# Reshaping an antibody Fv against a Propionibacterium dehydratase subunit

The starting design was an antibody Fv seated against helices of the dehydratase medium subunit from Propionibacterium. All structures and binding effects described here were inferred by computation, not observed in experiments.

Target sequence: MRIVEQTRPTIGVGVGPGASAECIDLIRVGMEEEGVPGSVTRADAGDAAALAHGAALASRLGVGVGVDGRRVAVTTEKLDAARPYLVLDVDAGPERVRAMGADAARLVKRMPLIGIGGDRSGSSRNRGHQ

Starting design: VH: QVQLQQSGPRLVRPSQTLSLTCAISGDSVTNDDSAWNWIRQSPSRGLEWLGYTYYQSRWQNDYAVSVKSRITVNPDTSRNQFTLQLNSVTPEDTALYYCARSLGIFGIAYWGQGTLVTVSS VL: QSALTQPASVSGSPGQSITISCTGTSSDIGKHNSVSWYQQHPDKAPKVLLYYVSFRHSGVSSRFSGSKSGNTASLTISGLQAEDQADYHCSSRVDGYNWVFGGGTKLTVL

The two are predicted to dock like this:
């Protein structure tokens, strides 16, 4: 008897040519810790926002992460390609990069975000803290 | 939960091939996040990484220099497992053998139960 | 690949802090932040405590902390407890998914 294996839905992770292996690993670890699998696709070109949106469109979970040599972006299929939900400069540090992966998984699970990504697209550091 | 279950003989004669199997549950051997490792431990040498297999577009392997000429790590996608074959064993290959899953920088977080293999005549 | 150097043993009393060193080369610890620490009790498989130098694995007490400087990584255990008596191993990634381990450190809690 043969068993037809059905692939688990994954968060899409779009990776540009300038992205570091450690940055990609930090994002994957963040998703692993939150229990939602990711699937990496490498591209010849694109900035983080474009890579994230393309990855979201290809994902059955509707969430994508994009990584280029400078930034990480997290977005959903429903958002404008130019305006990702979260954006982080990679030199913000490894804990924040891991948190971007975790937040992609939290978006899928509809859980409160860690919210470490920079405010380039809708989430604002300029809002008051509670 | 990823779980790893080992099987294989516990006694192997010198010059023969040591073969061990690691069955995976809670993950797929083809998961592109994961590398599937063999590690051994002896009192004199401590923990020693032997090699891995992982899938990224195709199956890829790498092995520790100390055993590279004698070792093969193979996936078995139909049974969701992977195997160790270590050829031409000597008593110095006596050790506690572990299979393990690693995920990039996350380290080696998922270990099998260990199989003590004795190599003697 | 290269072996990492750890002290063979360390000891401490309950409530004290201890530090275990792990020294490699510019090809492993000095080059990569893929440094992990494992705790191993007798007759058990190793359990990962820390990864990426200082990140605690899920469920690991904040009494365990890690750092590195140059080619040396360090594990610090604060508030030492009897159950901390175990063997401790470090590892580092070397090119690709290759790993090297330290020789292990036996911690005795007096």
């Amino acid at each position: 008897m043969r068993i037809v294996e059905q692939t688990r839905p994954t968060i899409g992770v779009g990776v540009g040519p300038g992205a570091s292996a450690e940055c990609i690993d930090l994002i994957r670890v963040g998703m692993e810790e939150e229990g939602v699998p990711g699937s990496v696709t490498r591209a010849d070109a694109g900035d983080a926002a474009a890579l994230a949106h393309g990855a979201a469109l290809a994902s059955r979970l509707g969430v994508g992460v994009g990584v280029d040599g400078r930034r990480v972006a997290v977005t959903t299929e429903k958002l404008d390609a130019a305006r990702p939900y979260l954006v982080l400069d990679v030199d913000a540090g490894p804990e924040r990069v891991r948190a971007m992966g975790a937040d992609a998984a939290r978006l899928v699970k509809r859980m409160p975000l860690i919210g470490i990504g920079g405010d380039r697209s809708g989430s604002s550091r300029n809002r008051g803290h509670q | 939960q990823v779980q790893l279950q080992q099987s294989g003989p516990r006694l192997v004669r010198p010059s023969q091939t040591l073969s061990l199997t690691c069955a995976i549950s809670g993950d797929s051997v083809t998961n592109d996040d994961s590398a599937w490792n063999w590690i051994r431990q002896s009192p004199s040498r401590g923990l020693e990484w032997l090699g891995y297999t992982y899938y990224q577009s195709r199956w890829q392997n790498d092995y520790a220099v100390s055993v590279k000429s004698r070792i093969t790590v193979n996936p078995d996608t139909s049974r969701n497992q992977f195997t160790l074959q270590l050829n031409s064993v000597t008593p110095e290959d006596t050790a506690l053998y572990y299979c393990a899953r690693s995920l990039g920088i996350f380290g080696i977080a998922y270990w099998g139960q260990g199989t003590l293999v004795t190599v003697s005549s | 690949q290269s072996a990492l150097t750890q002290p063979a043993s360390v000891s401490g009393s309950p409530g004290q802090s201890i530090t275990i060193s792990c020294t490699g080369t510019s090809s492993d610890i000095g080059k990569h932040n893929s440094v992990s620490w494992y705790q191993q009790h007798p007759d058990k498989a190793p359990k990962v405590l820390l990864y990426y130098v200082s990140f605690r694995h899920s469920g690991v007490s904040s009494r365990f902390s890690g750092s590195k400087s140059g080619n040396t990584a360090s594990l610090t255990i604060s508030g030492l407890q009897a159950e901390d008596q175990a063997d401790y191993h470090c590892s580092s990634r070397v090119d690709g998914y290759n790993w090297v381990f330290g020789g292990g450190t036996k911690l005795t809690v007096l």

Binder residues are marked HC (heavy chain) or LC (light chain), and numbering runs sequentially along each chain.

CDR-H3 lay along an acidic target helix. HC I105 rested on target D25 and L26, and HC F106 covered target V29, E32 and E33. Target E32 also met HC L103, formed a salt bridge with HC R101 and accepted a hydrogen bond from HC Y110.

Alongside, framework residue LC Y51 touched target V29 and hydrogen-bonded to target E33 and R98. In CDR-L2, LC Y52 leaned on target E22 and P94, and LC F55 on target P94, E95 and R98. Each mutant was built from and compared with the current lead, initially this design.

## HC G26->Q and HC R101->K

The first mutant combined HC G26->Q in CDR-H1, where glycine grazed target R8, with HC R101->K at the salt bridge to target E32. Computed binding went down sharply.

The mutant could not be placed reliably on the target. Lysine keeps the charge but may have lacked arginine's reach, while glutamine may have strained a turn suited to glycine. Either edit could have been responsible.

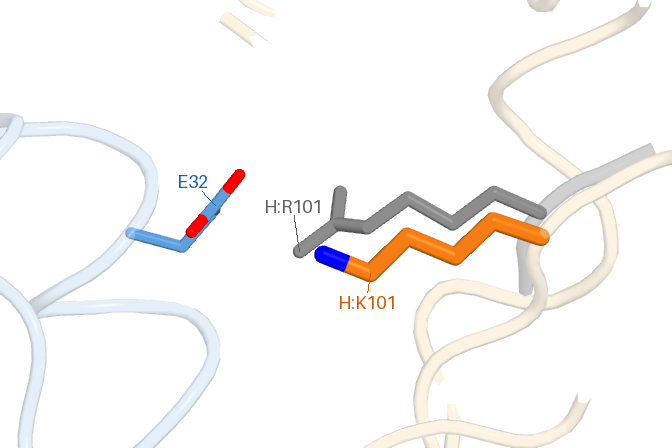
HC R101->K beside target E32, with the old side chain in gray, the new one in orange and the target in blue. The close-ups each come from a single predicted structure, whose polar contacts are dashed; a bond that most other predictions lack is treated as absent in the text.

## HC D32->E and LC S34->I

HC D32->E lengthened a CDR-H1 acid that brushed target R28, and LC S34->I replaced a CDR-L1 serine with no consistent target contact. This mutant was predicted to bind far more weakly.

No dependable binding geometry emerged, so contacts could not explain the loss. Both edits added bulk, which either site may have tolerated poorly.

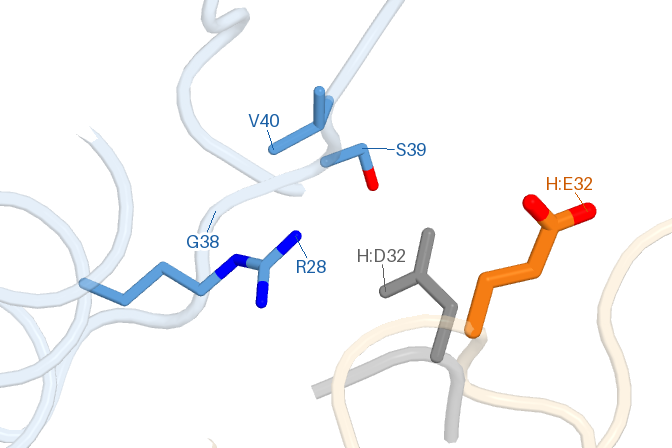
HC D32->E with target R28, G38, S39 and V40.

## HC I105->L

HC I105->L swapped the CDR-H3 residue lying on target D25 and L26 for its isomer. The modelled interface deteriorated.

The new contacts were uncertain. Since both residues are similarly hydrophobic, shape probably mattered: isoleucine branches closer to the backbone and may have fitted the helix better.

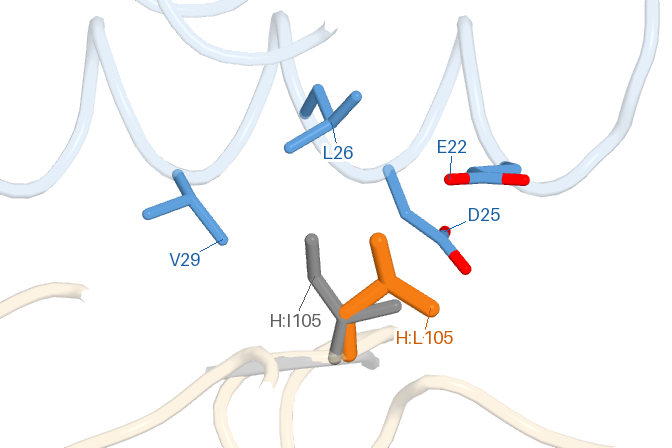
HC I105->L among target E22, D25, L26 and V29.

## LC Y52->W

LC Y52->W enlarged the aromatic ring that sat against target E22 and P94. Computed binding fell steeply.

The complex had no trustworthy pose. Tryptophan may have been too broad for this spot between target helices, and it also lacks tyrosine's hydroxyl.

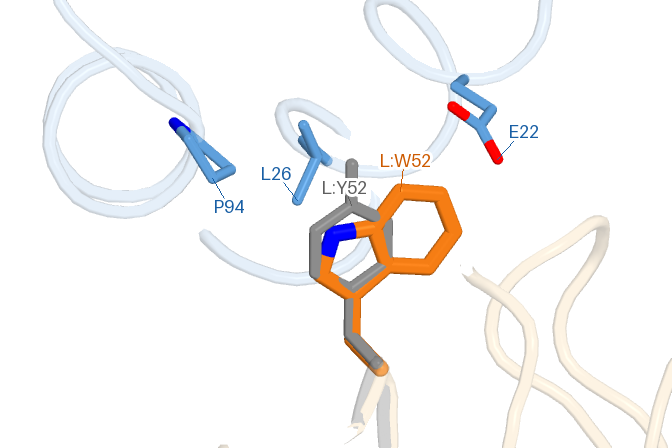
LC Y52->W, overlaid on the earlier design's pose, with target E22, L26 and P94.

## LC R93->Q

LC R93->Q removed a positive charge from a CDR-L3 position that had no lasting contact with the target. The modelled interface improved, and this mutant became the current lead.

Glutamine made no steady contact either, but the backbone of HC I105 gained a hydrogen bond to target D25. The benefit was probably indirect, perhaps from letting CDR-H3 settle differently.

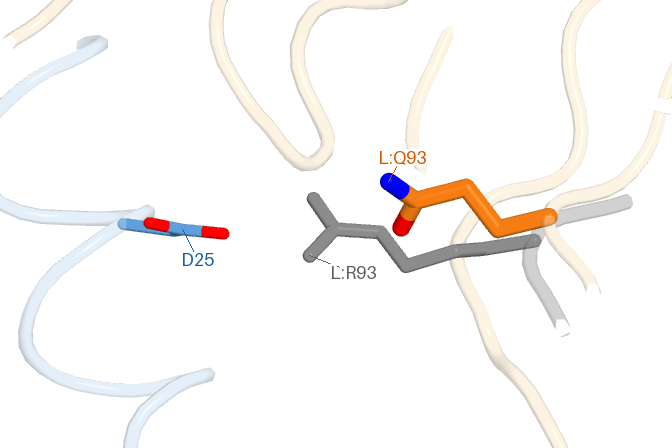
LC R93->Q, shown with target D25.

## LC N33->A and LC Y52->K

In the current lead, LC N33 and LC Y52 both hydrogen-bonded to target E22, and the tyrosine also lay against target E22, L26 and P94. With LC N33->A and LC Y52->K, the Fv was predicted to bind much more weakly.

Its placement was unresolved. Lysine could in principle pair with target E22, but that apparently did not make up for losing the ring, the asparagine's amide, or both.

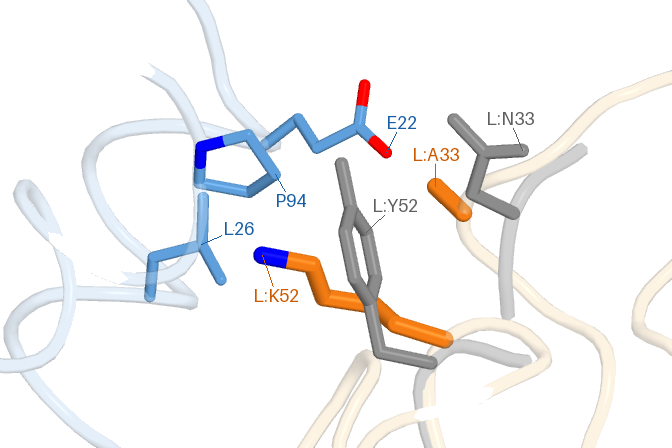
LC N33->A and LC Y52->K, overlaid on the earlier design's pose, with target E22, L26 and P94.

## HC D33->F

HC D33->F replaced a CDR-H1 aspartate that touched target R28 but sat near the like charge of target E32. Computed binding went up, and the edit was carried forward.

Phenylalanine spread across target D25, R28 and V29. HC I105 picked up target V29 while losing its backbone hydrogen bond to target D25. The edit likely relieved charge repulsion and covered more of the helix with a nonpolar surface.

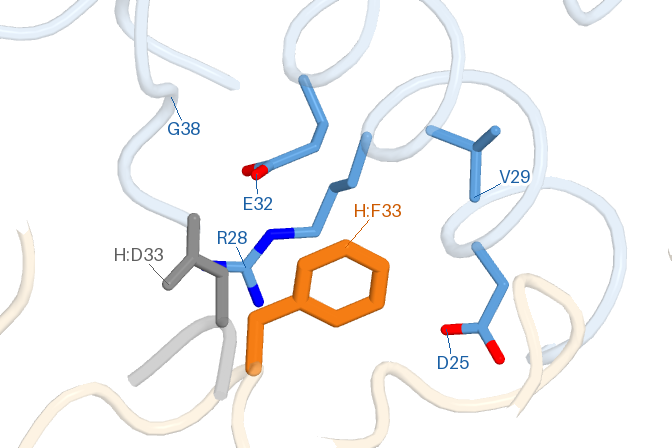
HC D33->F with target D25, R28, V29, E32 and G38.

## HC G104->R and LC Y52->H

HC G104->R added a side chain where CDR-H3 skimmed target D25, while LC Y52->H shrank the ring contacting target E22, L26 and P94. The modelled interface deteriorated, so neither edit was kept.

Arginine formed a salt bridge with target D25, and LC F55 reached target L26. Histidine retained the hydrogen bond to target E22 but lost target L26 and P94. That lost packing, or the loss of glycine's flexibility, may have outweighed the new charge pair.

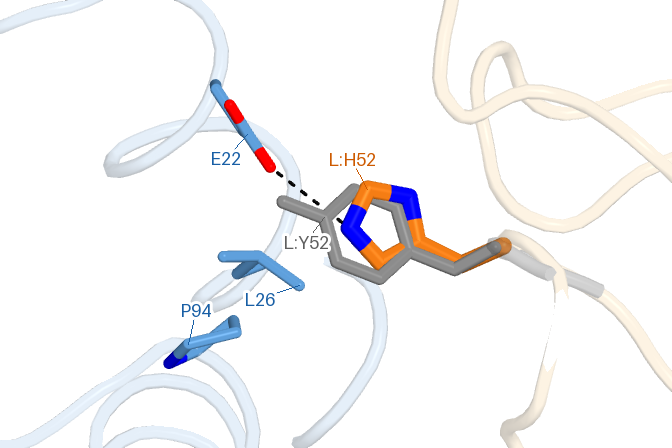
LC Y52->H beside target E22, L26 and P94.

## HC F33->V

HC F33->V put a small branched residue in place of the ring spanning target D25, R28 and V29. Computed binding dropped by a wide margin.

Valine reached only target R28. Removing the original negative charge was therefore probably only part of phenylalanine's value, with its breadth mattering too.

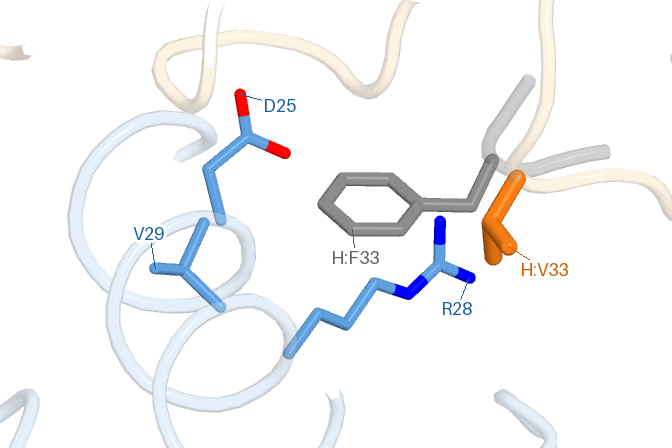
HC F33->V against target D25, R28 and V29.

## HC D32->W

HC D32->W replaced an aspartate that, in the current lead, formed a salt bridge with target R28. The mutant was predicted to bind far more weakly.

Tryptophan lay against target R28 and G38 and hydrogen-bonded to the latter's backbone, apparently a poor exchange for the salt bridge. The earlier glutamate mutant suggested that length mattered as well as charge, although it carried a second edit.

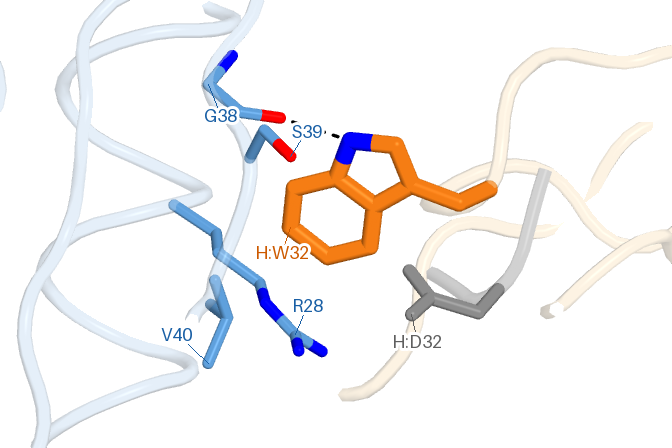
HC D32->W with target R28, G38, S39 and V40.

## LC F55->L and LC H57->R

Within CDR-L2, LC F55->L trimmed the residue on target P94, E95 and R98, and LC H57->R replaced a histidine without a persistent contact. The Fv was predicted to bind more tightly, and both edits joined the current lead.

Leucine kept the same partners, while arginine only brushed target E33. New backbone hydrogen bonds linked LC R56 to target R98 and LC S58 to target E33. The loop may have seated more closely, though neither edit could be credited alone.

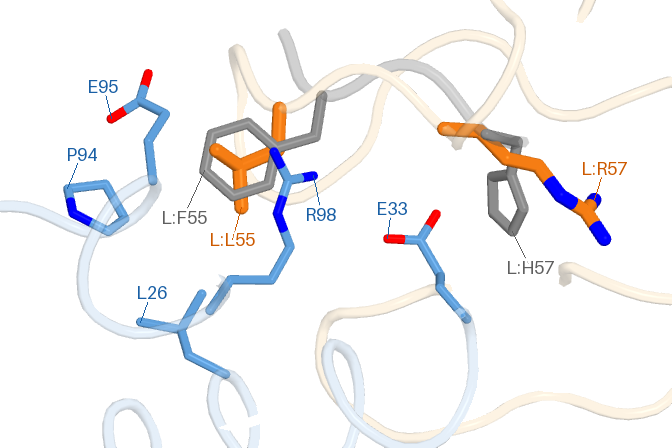
LC F55->L and LC H57->R with target L26, E33, P94, E95 and R98.

## HC F106->L

HC F106->L removed the CDR-H3 ring covering target V29, E32 and E33. Computed binding was essentially unchanged, and the current lead stayed in place.

Leucine touched only target V29, and LC Y52 lost its hydrogen bond to target E22. Nonpolar contact with the valine seemed to be enough at this position.

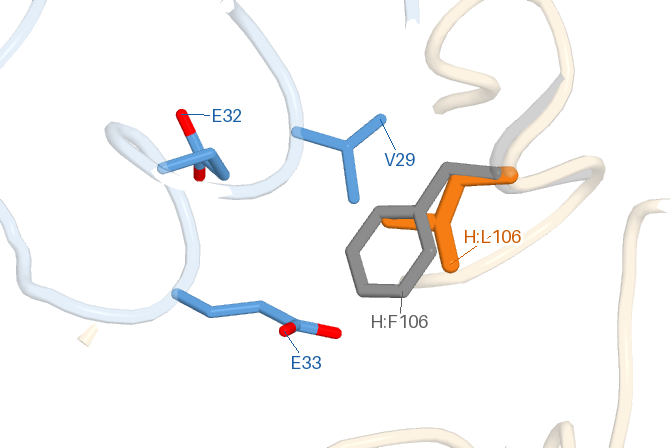
HC F106->L beside target V29, E32 and E33.

## HC F106->P and LC L55->M

HC F106->P replaced the same ring, while LC L55->M lengthened the residue on target P94, E95 and R98. The modelled interface deteriorated severely.

Proline held only target V29, and methionine added target L26. LC R57 gained salt bridges to target E32 and E33, but LC S58 lost its backbone hydrogen bond to the latter. Because HC L106 had shed the same contacts as proline harmlessly, backbone strain from proline was a plausible cause, though methionine could not be excluded.

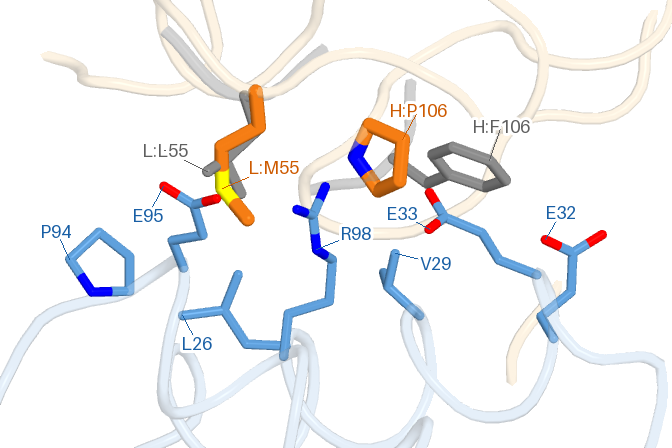
HC F106->P and LC L55->M with target L26, V29, E32, E33, P94, E95 and R98.

## HC F106->L and HC A109->H

HC F106->L again replaced the ring over target V29, E32 and E33, now alongside HC A109->H at a CDR-H3 position with no regular target contact. Computed binding went up, and this mutant became the current lead.

Leucine now lay on target D25, L26 and V29, and histidine lightly touched the valine. HC I105 shifted from target L26 to E22, while target E32 gained packing from HC Y110 and a salt bridge from LC R57. Since leucine alone had been neutral, histidine probably made the difference, perhaps by repositioning the loop around the smaller residue.

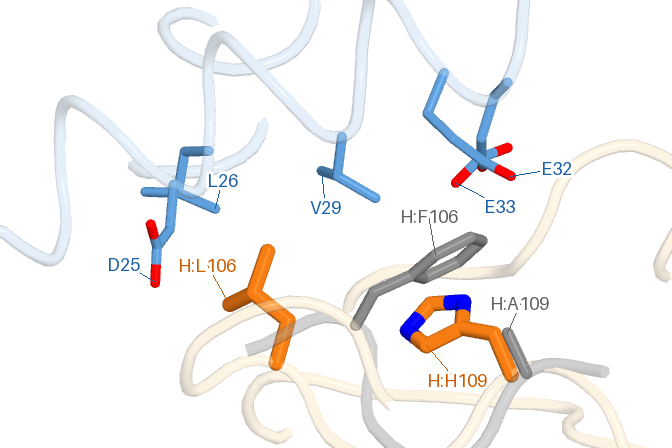
HC F106->L and HC A109->H with target D25, L26, V29, E32 and E33.

## The resulting design and the target's preferences

That last mutant was the best overall, carrying HC D33->F, HC F106->L, HC A109->H, LC F55->L, LC H57->R and LC R93->Q. Its interface was modelled with confidence, and it was predicted to bind far more tightly than the starting design.

Final design: VH: QVQLQQSGPRLVRPSQTLSLTCAISGDSVTNDFSAWNWIRQSPSRGLEWLGYTYYQSRWQNDYAVSVKSRITVNPDTSRNQFTLQLNSVTPEDTALYYCARSLGILGIHYWGQGTLVTVSS VL: QSALTQPASVSGSPGQSITISCTGTSSDIGKHNSVSWYQQHPDKAPKVLLYYVSLRRSGVSSRFSGSKSGNTASLTISGLQAEDQADYHCSSQVDGYNWVFGGGTKLTVL

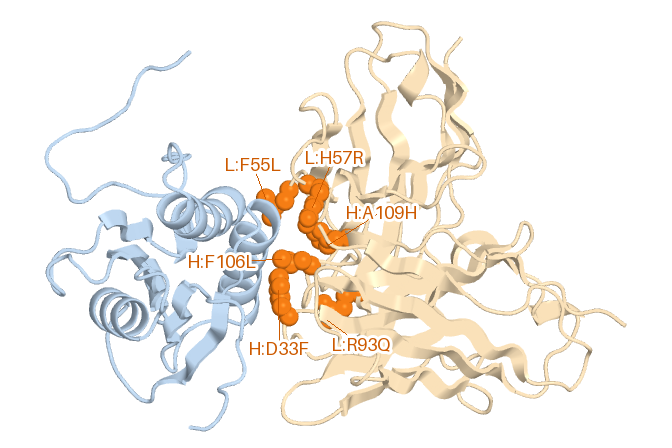
The whole final complex, with the target in pale blue, the binder in pale orange and side chains that differ from the start as orange spheres.

The predictions favored a nonpolar center over target D25, L26 and V29: a broad ring at HC 33, isoleucine at HC 105, and leucine at HC 106 accompanied by histidine at HC 109. Around it they favored matched charges, with HC D32 facing target R28, HC R101 facing target E32 with support from HC Y110, and LC R57 facing target E32 and E33. Toward target P94 and R98, the preferred arrangement used tyrosines at LC 51 and LC 52, leucine at LC 55 and hydrogen bonding from the CDR-L2 backbone. Neutral glutamine was preferred to arginine at LC 93.

The predictions argued against an acid or a small side chain at HC 33, leucine at HC 105, and tryptophan at HC 32 or LC 52. Less certainly, since they came in paired edits, they also disfavored lysine at HC 101, proline at HC 106, and lysine or histidine at LC 52. Added salt bridges did not rescue mutants that gave up packing or risked distorting CDR-H3.